# Binder variants against Tsukamurella quinol monooxygenase

Target, quinol monooxygenase from Tsukamurella: MTVLVSAVVKPTAEGRAAVREAIATALPLVRQEPGCISYDAAENESEFFFIEQWASPEALKAHSSSPAFTAMVQAIGELLQEPLQVRTGLAL

Starting minibinder: SGAIRKLIKKLKENFDKDKVADAFAELFEKYEEFDGDLSDEELEDILRELFEKHGVDSSDLDFEDVVRFFQNFMPWFIDPDEFRAFLKKLLE

Structure prediction before any mutation:
């Protein structure tokens, strides 16, 4: 059952460039993870957001402990203006 | 954001990373048990208890900052074991 995820990352002004670099580094690596159907991120004037598709809940769970993901979180997590906003659901 | 960076540095330098990670992982378990229905004050109270339970001397910690740390990092993870492993790495 395909899983859809959306997430919003609001960096501090000082952290914005580092967050962009961390996300850009992670994108090609995460796209190679088992069960990743698509993994996209975009930037606007105030935030970054993710739009993701995973082949199964199990694939998404494995992603949450993957080296690419955890390295990104480590690089980003102290650079946020506010906590991550995330929504996850089974595709209709 | 500067406060979270300073807290991470303090935790790395002055605390047992395994005990700290275990306390935060148990907080994650409780947070899930209540479906995230815990106020900042409730999180602070529970975290003080968990630090004491796990042998973490928290007398020099600002618990507003500790709660914000939890709120910034916890949403990236699906379960407490992944969060615990991440925290041990973050605090090395």
């Amino acid at each position: 059952m395909t899983v859809l995820v959306s997430a919003v990352v609001k960096p501090t002004a000082e952290g914005r460039a580092a967050v962009r670099e961390a996300i850009a580094t992670a994108l090609p690596l995460v796209r190679q993870e088992p069960g990743c159907i698509s993994y996209d991120a975009a930037e606007n004037e105030s935030e970054f957001f993710f739009i993701e598709q995973w082949a199964s809940p199990e694939a998404l769970k494995a992603h949450s402990s993957s080296p690419a993901f955890t390295a990104m979180v480590q690089a980003i997590g102290e650079l946020l203006q506010e906590p991550l906003q995330v929504r996850t659901g089974l595709a209709l | 954001s500067g406060a979270i960076r300073k807290l991470i540095k303090k935790l790395k330098e002055n605390f047992d990373k395994d005990k700290v990670a275990d306390a935060f992982a148990e907080l994650f378990e409780k947070y899930e048990e209540f479906d995230g229905d815990l106020s900042d004050e409730e999180l602070e109270d529970i975290l003080r208890e968990l630090f004491e339970k796990h042998g973490v001397d928290s007398s020099d910690l600002d618990f507003e900052d500790v709660v914000r740390f939890f709120q910034n990092f916890m949403p990236w993870f699906i379960d407490p074991d992944e969060f615990r492993a991440f925290l041990k790495k973050l605090l090395e």

All structures and binding effects described here are computed predictions, and none has been measured.

## Variant 1

The starting design is the first reference. The swap is phenylalanine 86 to leucine in binder helix 5, where the ring rests on target Val73 and Gln74. Taken on its own, it appears to strongly disfavor predicted binding, and it is dropped. The binder can no longer be placed reliably, perhaps because leucine cannot cover the target helix as the flat ring does.

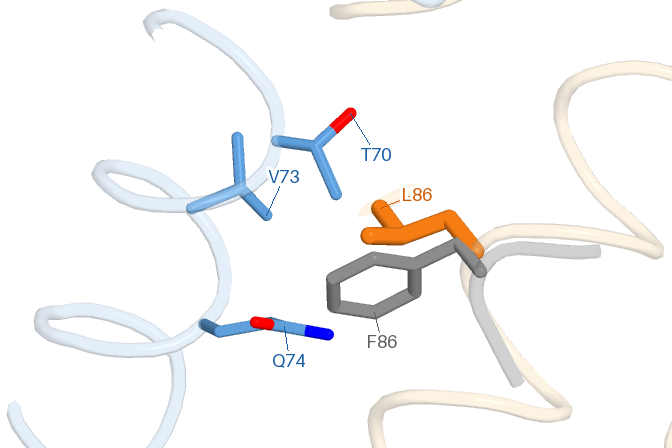
Phenylalanine 86 to leucine near target Thr70, Val73 and Gln74, with the old side chain gray, the new one orange and target residues blue. The close-ups each come from a single predicted structure, whose polar contacts are dashed; the description keeps to bonds found in a majority of the models.

## Variant 2

The swap is glutamine 71 to alanine in binder helix 4, where the side chain grazes target Pro83. The thing to know is that it leaves the predicted interaction about the same, so the reference stands. Ala71 also grazes that proline, and although some contacts rearrange elsewhere, the glutamine probably contributes little.

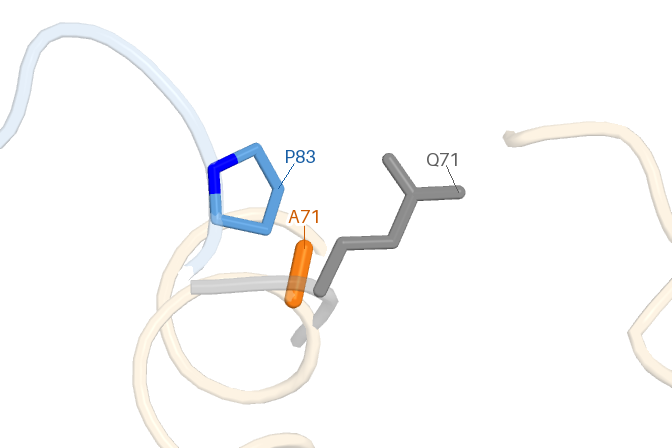
Glutamine 71 to alanine beside target Pro83.

## Variant 3

This variant tries aspartate 79 to threonine, in the binder loop between helices 4 and 5. The aspartate forms a salt bridge with target Lys61. Binding drops, per model, and Asp79 stays. Thr79 finds no lasting contact, which suggests that a neutral hydroxyl cannot replace the charge pairing.

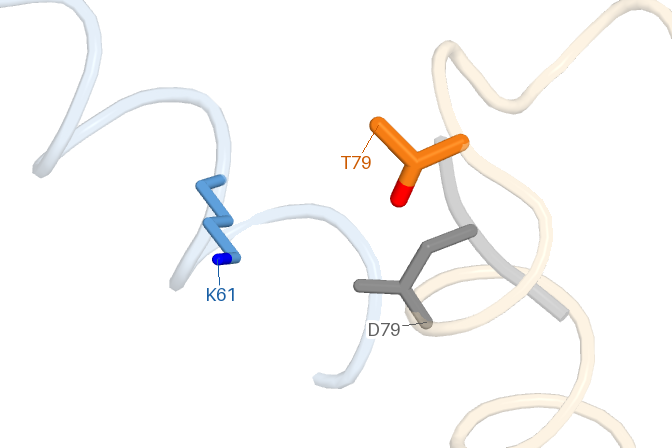
Aspartate 79 to threonine beside target Lys61.

## Variant 4

The binder swaps are proline 75 to tyrosine in helix 4 and phenylalanine 86 to tyrosine. The proline touches target Leu84, and the phenylalanine target Val73 and Gln74. With this pair, predicted binding weakens sharply, and neither is kept. No dependable pose emerges. Extra bulk at 75 or a hydroxyl with no partner at 86 could each be responsible.

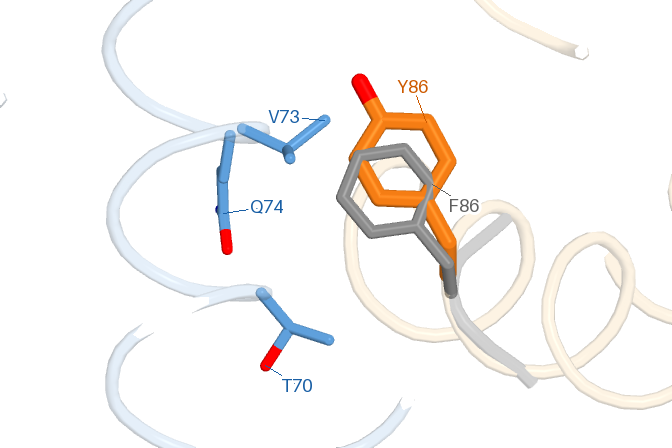
Phenylalanine 86 to tyrosine, laid onto the reference pose near target Thr70, Val73 and Gln74.

## Variant 5

The swap is phenylalanine 73 to leucine in binder helix 4, where the ring lies over target Val73 and Gly77. On its own, it appears to disfavor binding in the model and is set aside. Leu73 keeps the valine contact but loses the glycine, and contacts gained elsewhere do not compensate. Glycine leaves an open patch on a helix, which a ring probably covers better.

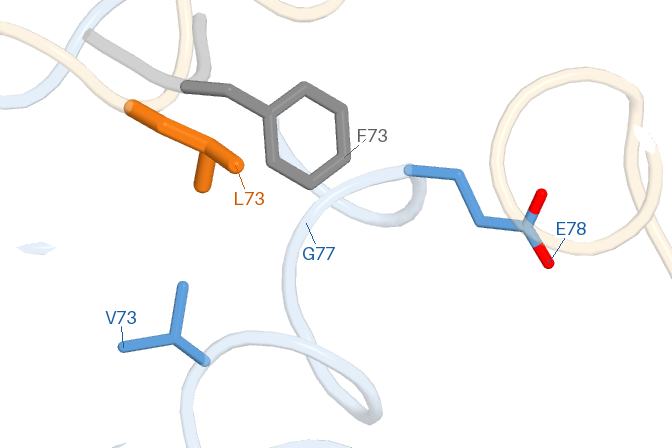
Phenylalanine 73 to leucine near target Val73, Gly77 and Glu78.

## Variant 6

The binder swaps are tryptophan 76 to glutamate in helix 4 and lysine 89 to serine in helix 5. The tryptophan sits among target Val9, Phe69, Val73, Ile76 and Leu84, while the lysine brushes target Gln74. The main point is that the pair greatly weakens the predicted interaction, so the reference stands. The binder's placement becomes uncertain. Putting a charge in a hydrophobic pocket is the likelier cause, though it is not isolated.

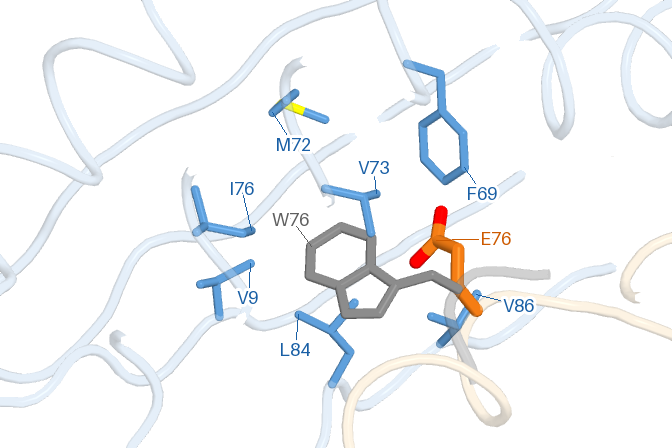
Tryptophan 76 to glutamate among target Val9, Phe69, Val73, Ile76 and Leu84.

## Variant 7

This variant tries glutamine 71 to valine with phenylalanine 86 to leucine. The binder's glutamine skims target Pro83, and its phenylalanine meets target Val73 and Gln74. Binding drops steeply, per model, and both swaps are discarded. There is no trustworthy pose, as with Leu86 alone in variant 1, so little can be learned about the valine.

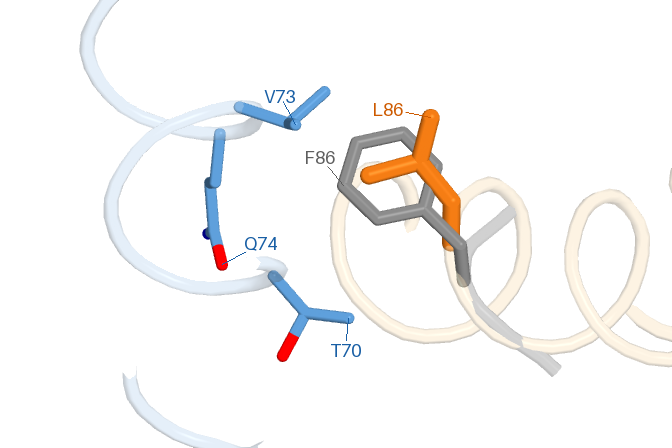
Phenylalanine 86 to leucine, overlaid on the reference pose beside target Thr70, Val73 and Gln74.

## Variant 8

Asparagine 72 to serine, in binder helix 4, accompanies phenylalanine 86 to leucine. The asparagine lightly touches target Gly77, Leu80, Glu82 and Pro83, and the ring covers target Val73 and Gln74. With these swaps, modelled binding weakens greatly, and the reference is unchanged. Again no clear pose forms, which Leu86 could explain without any effect of the serine.

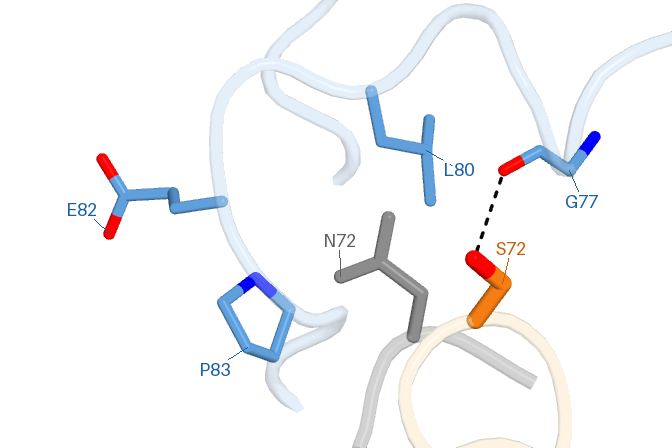
Asparagine 72 to serine near target Gly77, Leu80, Glu82 and Pro83.

## Variant 9

The binder swaps are phenylalanine 73 to tryptophan and, in the loop, isoleucine 78 to tryptophan. The phenylalanine contacts target Val73 and Gly77, and the isoleucine target Leu60, Lys61 and Ser64. Taken together, they appear to disfavor predicted binding and are not kept.

Trp73 additionally reaches target Ile76, Leu80 and Leu84, and Trp78 lies against target Val3, Leu60 and Thr88. However, the binder shifts, and its Trp76 loses target Val73 and Ile76 while gaining Val86. The larger rings may win their contacts at the expense of the existing fit.

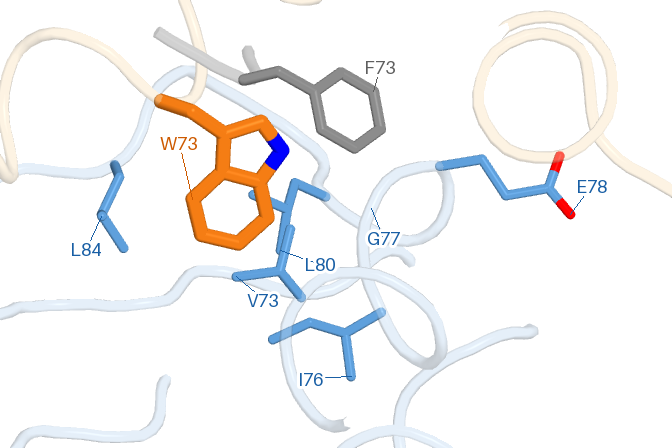
Phenylalanine 73 to tryptophan among target Val73, Ile76, Gly77, Leu80 and Leu84.

## Variant 10

The binder swap is tryptophan 76 to phenylalanine, in the pocket lined by target Val9, Phe69, Val73, Ile76 and Leu84. The thing to know is that it strengthens the predicted interaction, and this variant becomes the reference. Phe76 trades target Val9 for Leu80 and keeps the rest, while binder Asn72 also settles against that leucine. The smaller ring, which has no polar NH, may seat more comfortably here.

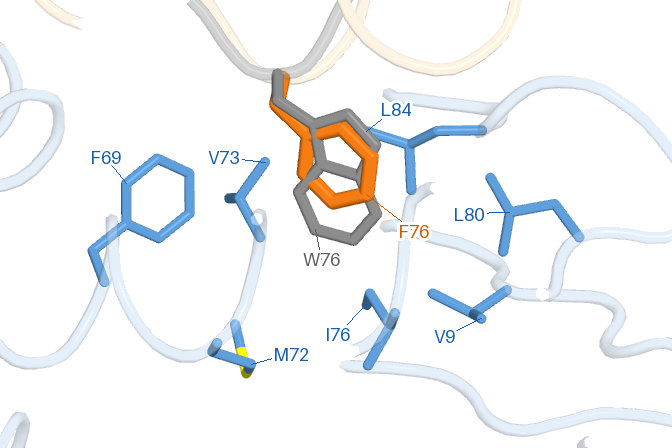
Tryptophan 76 to phenylalanine among target Val9, Phe69, Val73, Ile76, Leu80 and Leu84.

## Variant 11

This variant tries aspartate 22 to asparagine, in binder helix 2, with phenylalanine 73 to tyrosine. The aspartate has no regular partner on the target, and the ring lies on target Val73 and Gly77. Binding rises, per model, and both swaps enter the reference.

Tyr73 preserves the ring's packing and adds a hydrogen bond to the backbone of target Glu78, while Asn22 remains unengaged. The new bond is the likelier source of the gain, although the swaps are not tested separately.

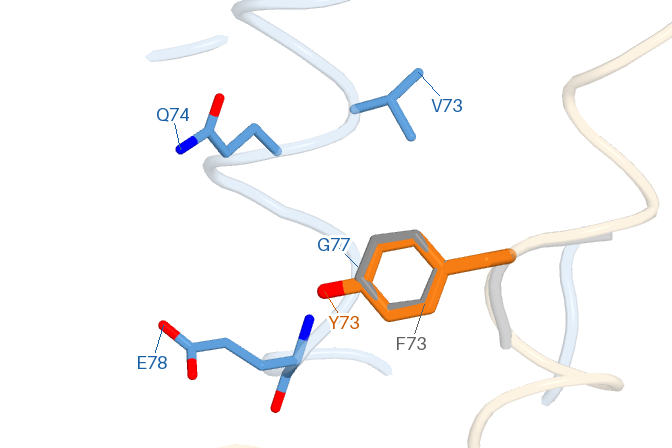
Phenylalanine 73 to tyrosine near target Val73, Gln74, Gly77 and Glu78.

## Variant 12

The binder swaps are isoleucine 78 to proline and, in helix 5, glutamate 82 to valine. The isoleucine now touches target Leu60 and Lys61. The glutamate forms a salt bridge with that lysine and a hydrogen bond with target Ser64. With this pair, predicted binding improves, and both are carried forward.

Pro78 and Val82 each rest against target Ser64, and binder Phe77 gains target Phe69. Proline may stiffen the loop, and closer nonpolar packing may outweigh the lost polar bonds, but neither swap can be credited alone.

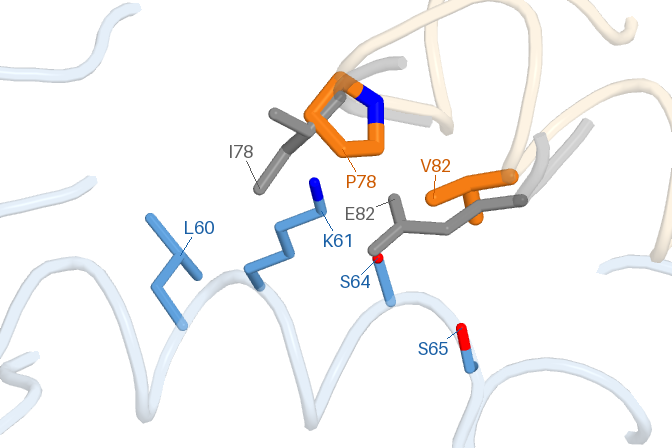
Glutamate 82 to valine and isoleucine 78 to proline near target Leu60, Lys61, Ser64 and Ser65.

## Variant 13

Two binder positions revert: phenylalanine 76 to tryptophan and proline 78 to isoleucine. The phenylalanine occupies the hydrophobic pocket, and the proline touches target Ser64. Taken together, the reversions appear to disfavor modelled binding, so the reference stands. Trp76 regains target Val9 but loses Leu80, and position 78 moves from target Ser64 to Lys61. This agrees with variant 10, though the isoleucine's share is unknown.

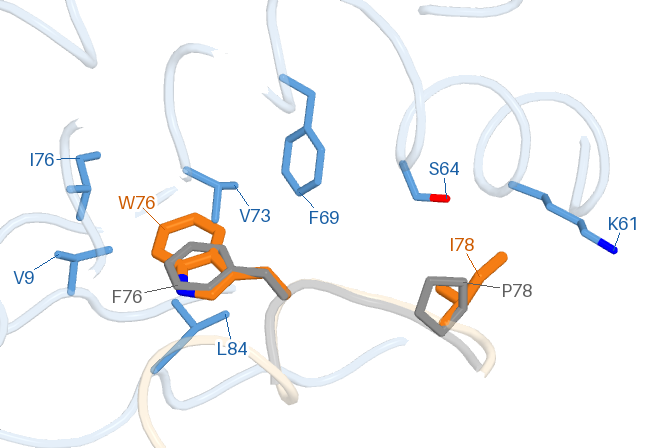
Phenylalanine 76 to tryptophan and proline 78 to isoleucine near target Val9, Lys61, Ser64, Phe69 and Leu84.

## Variant 14

The binder swaps are arginine 5 to glutamine in helix 1 and phenylalanine 77 to tryptophan in the loop. The arginine lies against target Glu78, and the ring against target Phe69 and Val73. What matters is that the pair severely weakens the predicted interaction, and it is dropped. No reliable arrangement remains to explain why. Losing a positive charge near the glutamate and crowding the loop are both plausible.

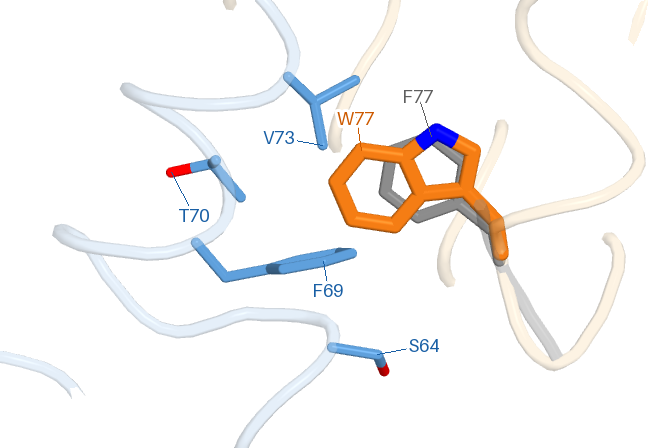
Phenylalanine 77 to tryptophan, laid onto the reference pose near target Ser64, Phe69, Thr70 and Val73.

## Variant 15

This variant tries tyrosine 73 to phenylalanine with phenylalanine 86 to isoleucine. Binder Tyr73 covers target Val73 and Gly77 and bonds to the Glu78 backbone, while binder Phe86 now spans target Thr70, Val73 and Gln74. Binding drops sharply, per model, and neither swap is kept. The pose is unresolved. Earlier designs dock with Phe73, so suspicion falls mainly on the ring lost at 86.

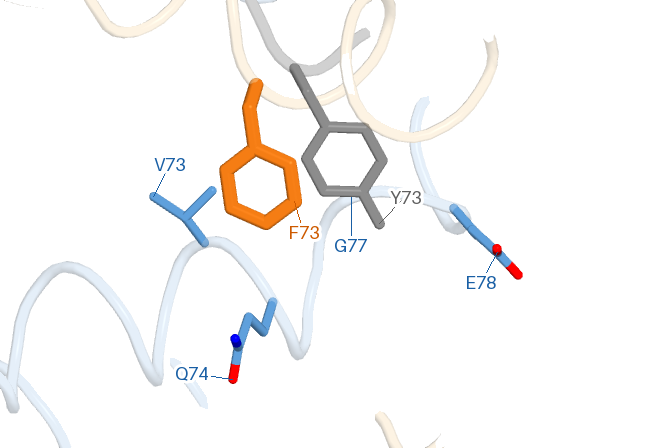
Tyrosine 73 to phenylalanine beside target Val73, Gln74, Gly77 and Glu78.

## Variant 16

The binder swaps are phenylalanine 76 to isoleucine and phenylalanine 77 to leucine. Both rings touch target Phe69 and Val73, and the first also reaches target Ile76, Leu80 and Leu84. With these swaps, predicted binding weakens greatly, and both rings stay. The variant has no well-defined placement, suggesting that at least one site needs aromatic shape as well as hydrophobicity.

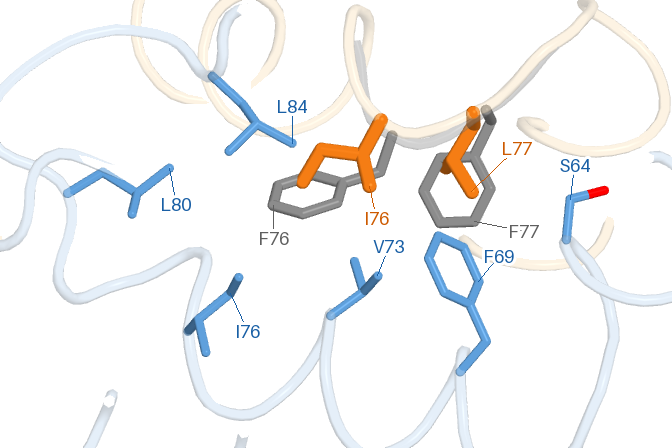
Phenylalanine 76 to isoleucine and phenylalanine 77 to leucine among target Phe69, Val73, Ile76, Leu80 and Leu84.

## Variant 17

The swaps, both in binder helix 5, are lysine 89 to proline and leucine 90 to isoleucine. The lysine only brushes target Gln74, whereas the leucine sits against it. Together they appear to disfavor predicted binding and are discarded. Ile90 keeps the contact, and Pro89 makes none that persists. Proline lacks the backbone NH used in helical hydrogen bonds, so it may fray the helix end.

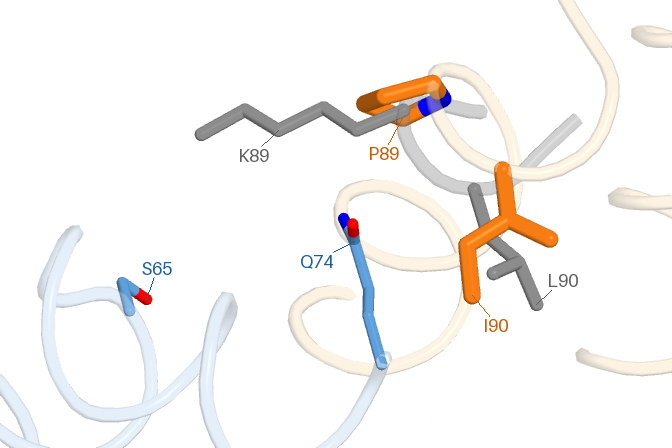
Leucine 90 to isoleucine and lysine 89 to proline near target Ser65 and Gln74.

## Variant 18

The binder swap is phenylalanine 86 to threonine, where the ring spans target Thr70, Val73 and Gln74. The thing to know is that it greatly weakens the computed interaction, so Phe86 stays. The binder cannot be positioned with confidence. As with leucine, a smaller side chain probably leaves this stretch of the target helix poorly covered.

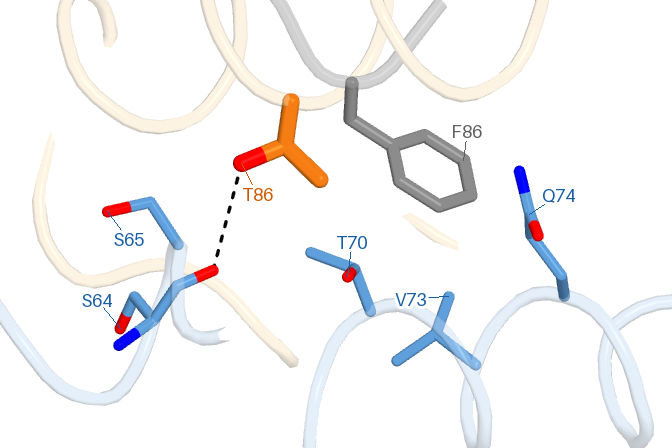
Phenylalanine 86 to threonine near target Thr70, Val73 and Gln74.

## Variant 19

This variant tries lysine 17 to proline in binder helix 2, where the lysine makes no consistent target contact. Binding holds about steady, per model, and the reference is retained. Pro17 is equally uninvolved, and its distance from the interface may explain why it is tolerated.

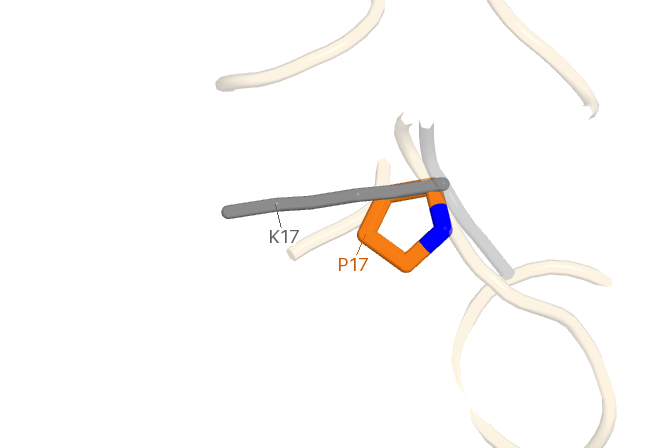
Lysine 17 to proline, with no target residue close enough to draw.

## The resulting design

The best design is variant 12, which has a confidently modelled interface and is predicted to bind far better than the start. It carries aspartate 22 to asparagine, phenylalanine 73 to tyrosine, tryptophan 76 to phenylalanine, isoleucine 78 to proline and glutamate 82 to valine.

Final sequence: SGAIRKLIKKLKENFDKDKVANAFAELFEKYEEFDGDLSDEELEDILRELFEKHGVDSSDLDFEDVVRFFQNYMPFFPDPDVFRAFLKKLLE

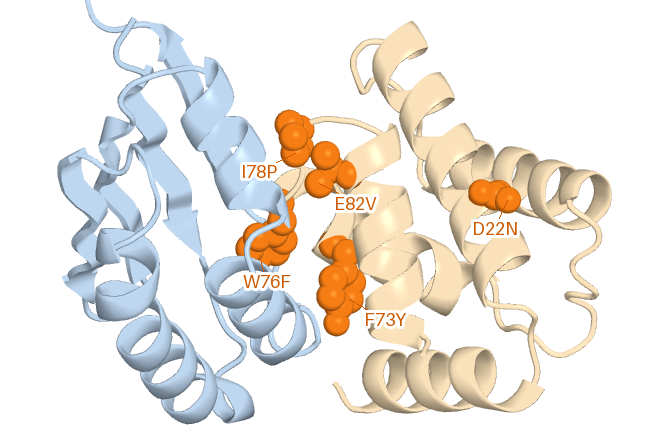
The final complex, with the target pale blue, the binder pale orange and the side chains that differ from the start as orange spheres.

## What this target wants

The predictions favor a cluster of medium-sized aromatic rings around target Val73. Binder Phe76 fills the pocket formed with target Phe69, Ile76, Leu80 and Leu84, and binder Phe77 lies alongside. Binder Phe86 covers target Thr70, Val73 and Gln74, and every variant that replaces it fares far worse. At binder position 73, the favored design has a tyrosine that covers target Gly77 and bonds to the Glu78 backbone.

At the rim, the predictions favor a negative charge at binder position 79, facing target Lys61, and the compact pair of Pro78 and Val82 against target Ser64.

They disfavor replacing the rings with aliphatic or polar side chains, and variants that enlarge them to tryptophan also lose ground. A charge in the pocket and a proline late in binder helix 5 look worth avoiding too, though both warnings come from paired swaps.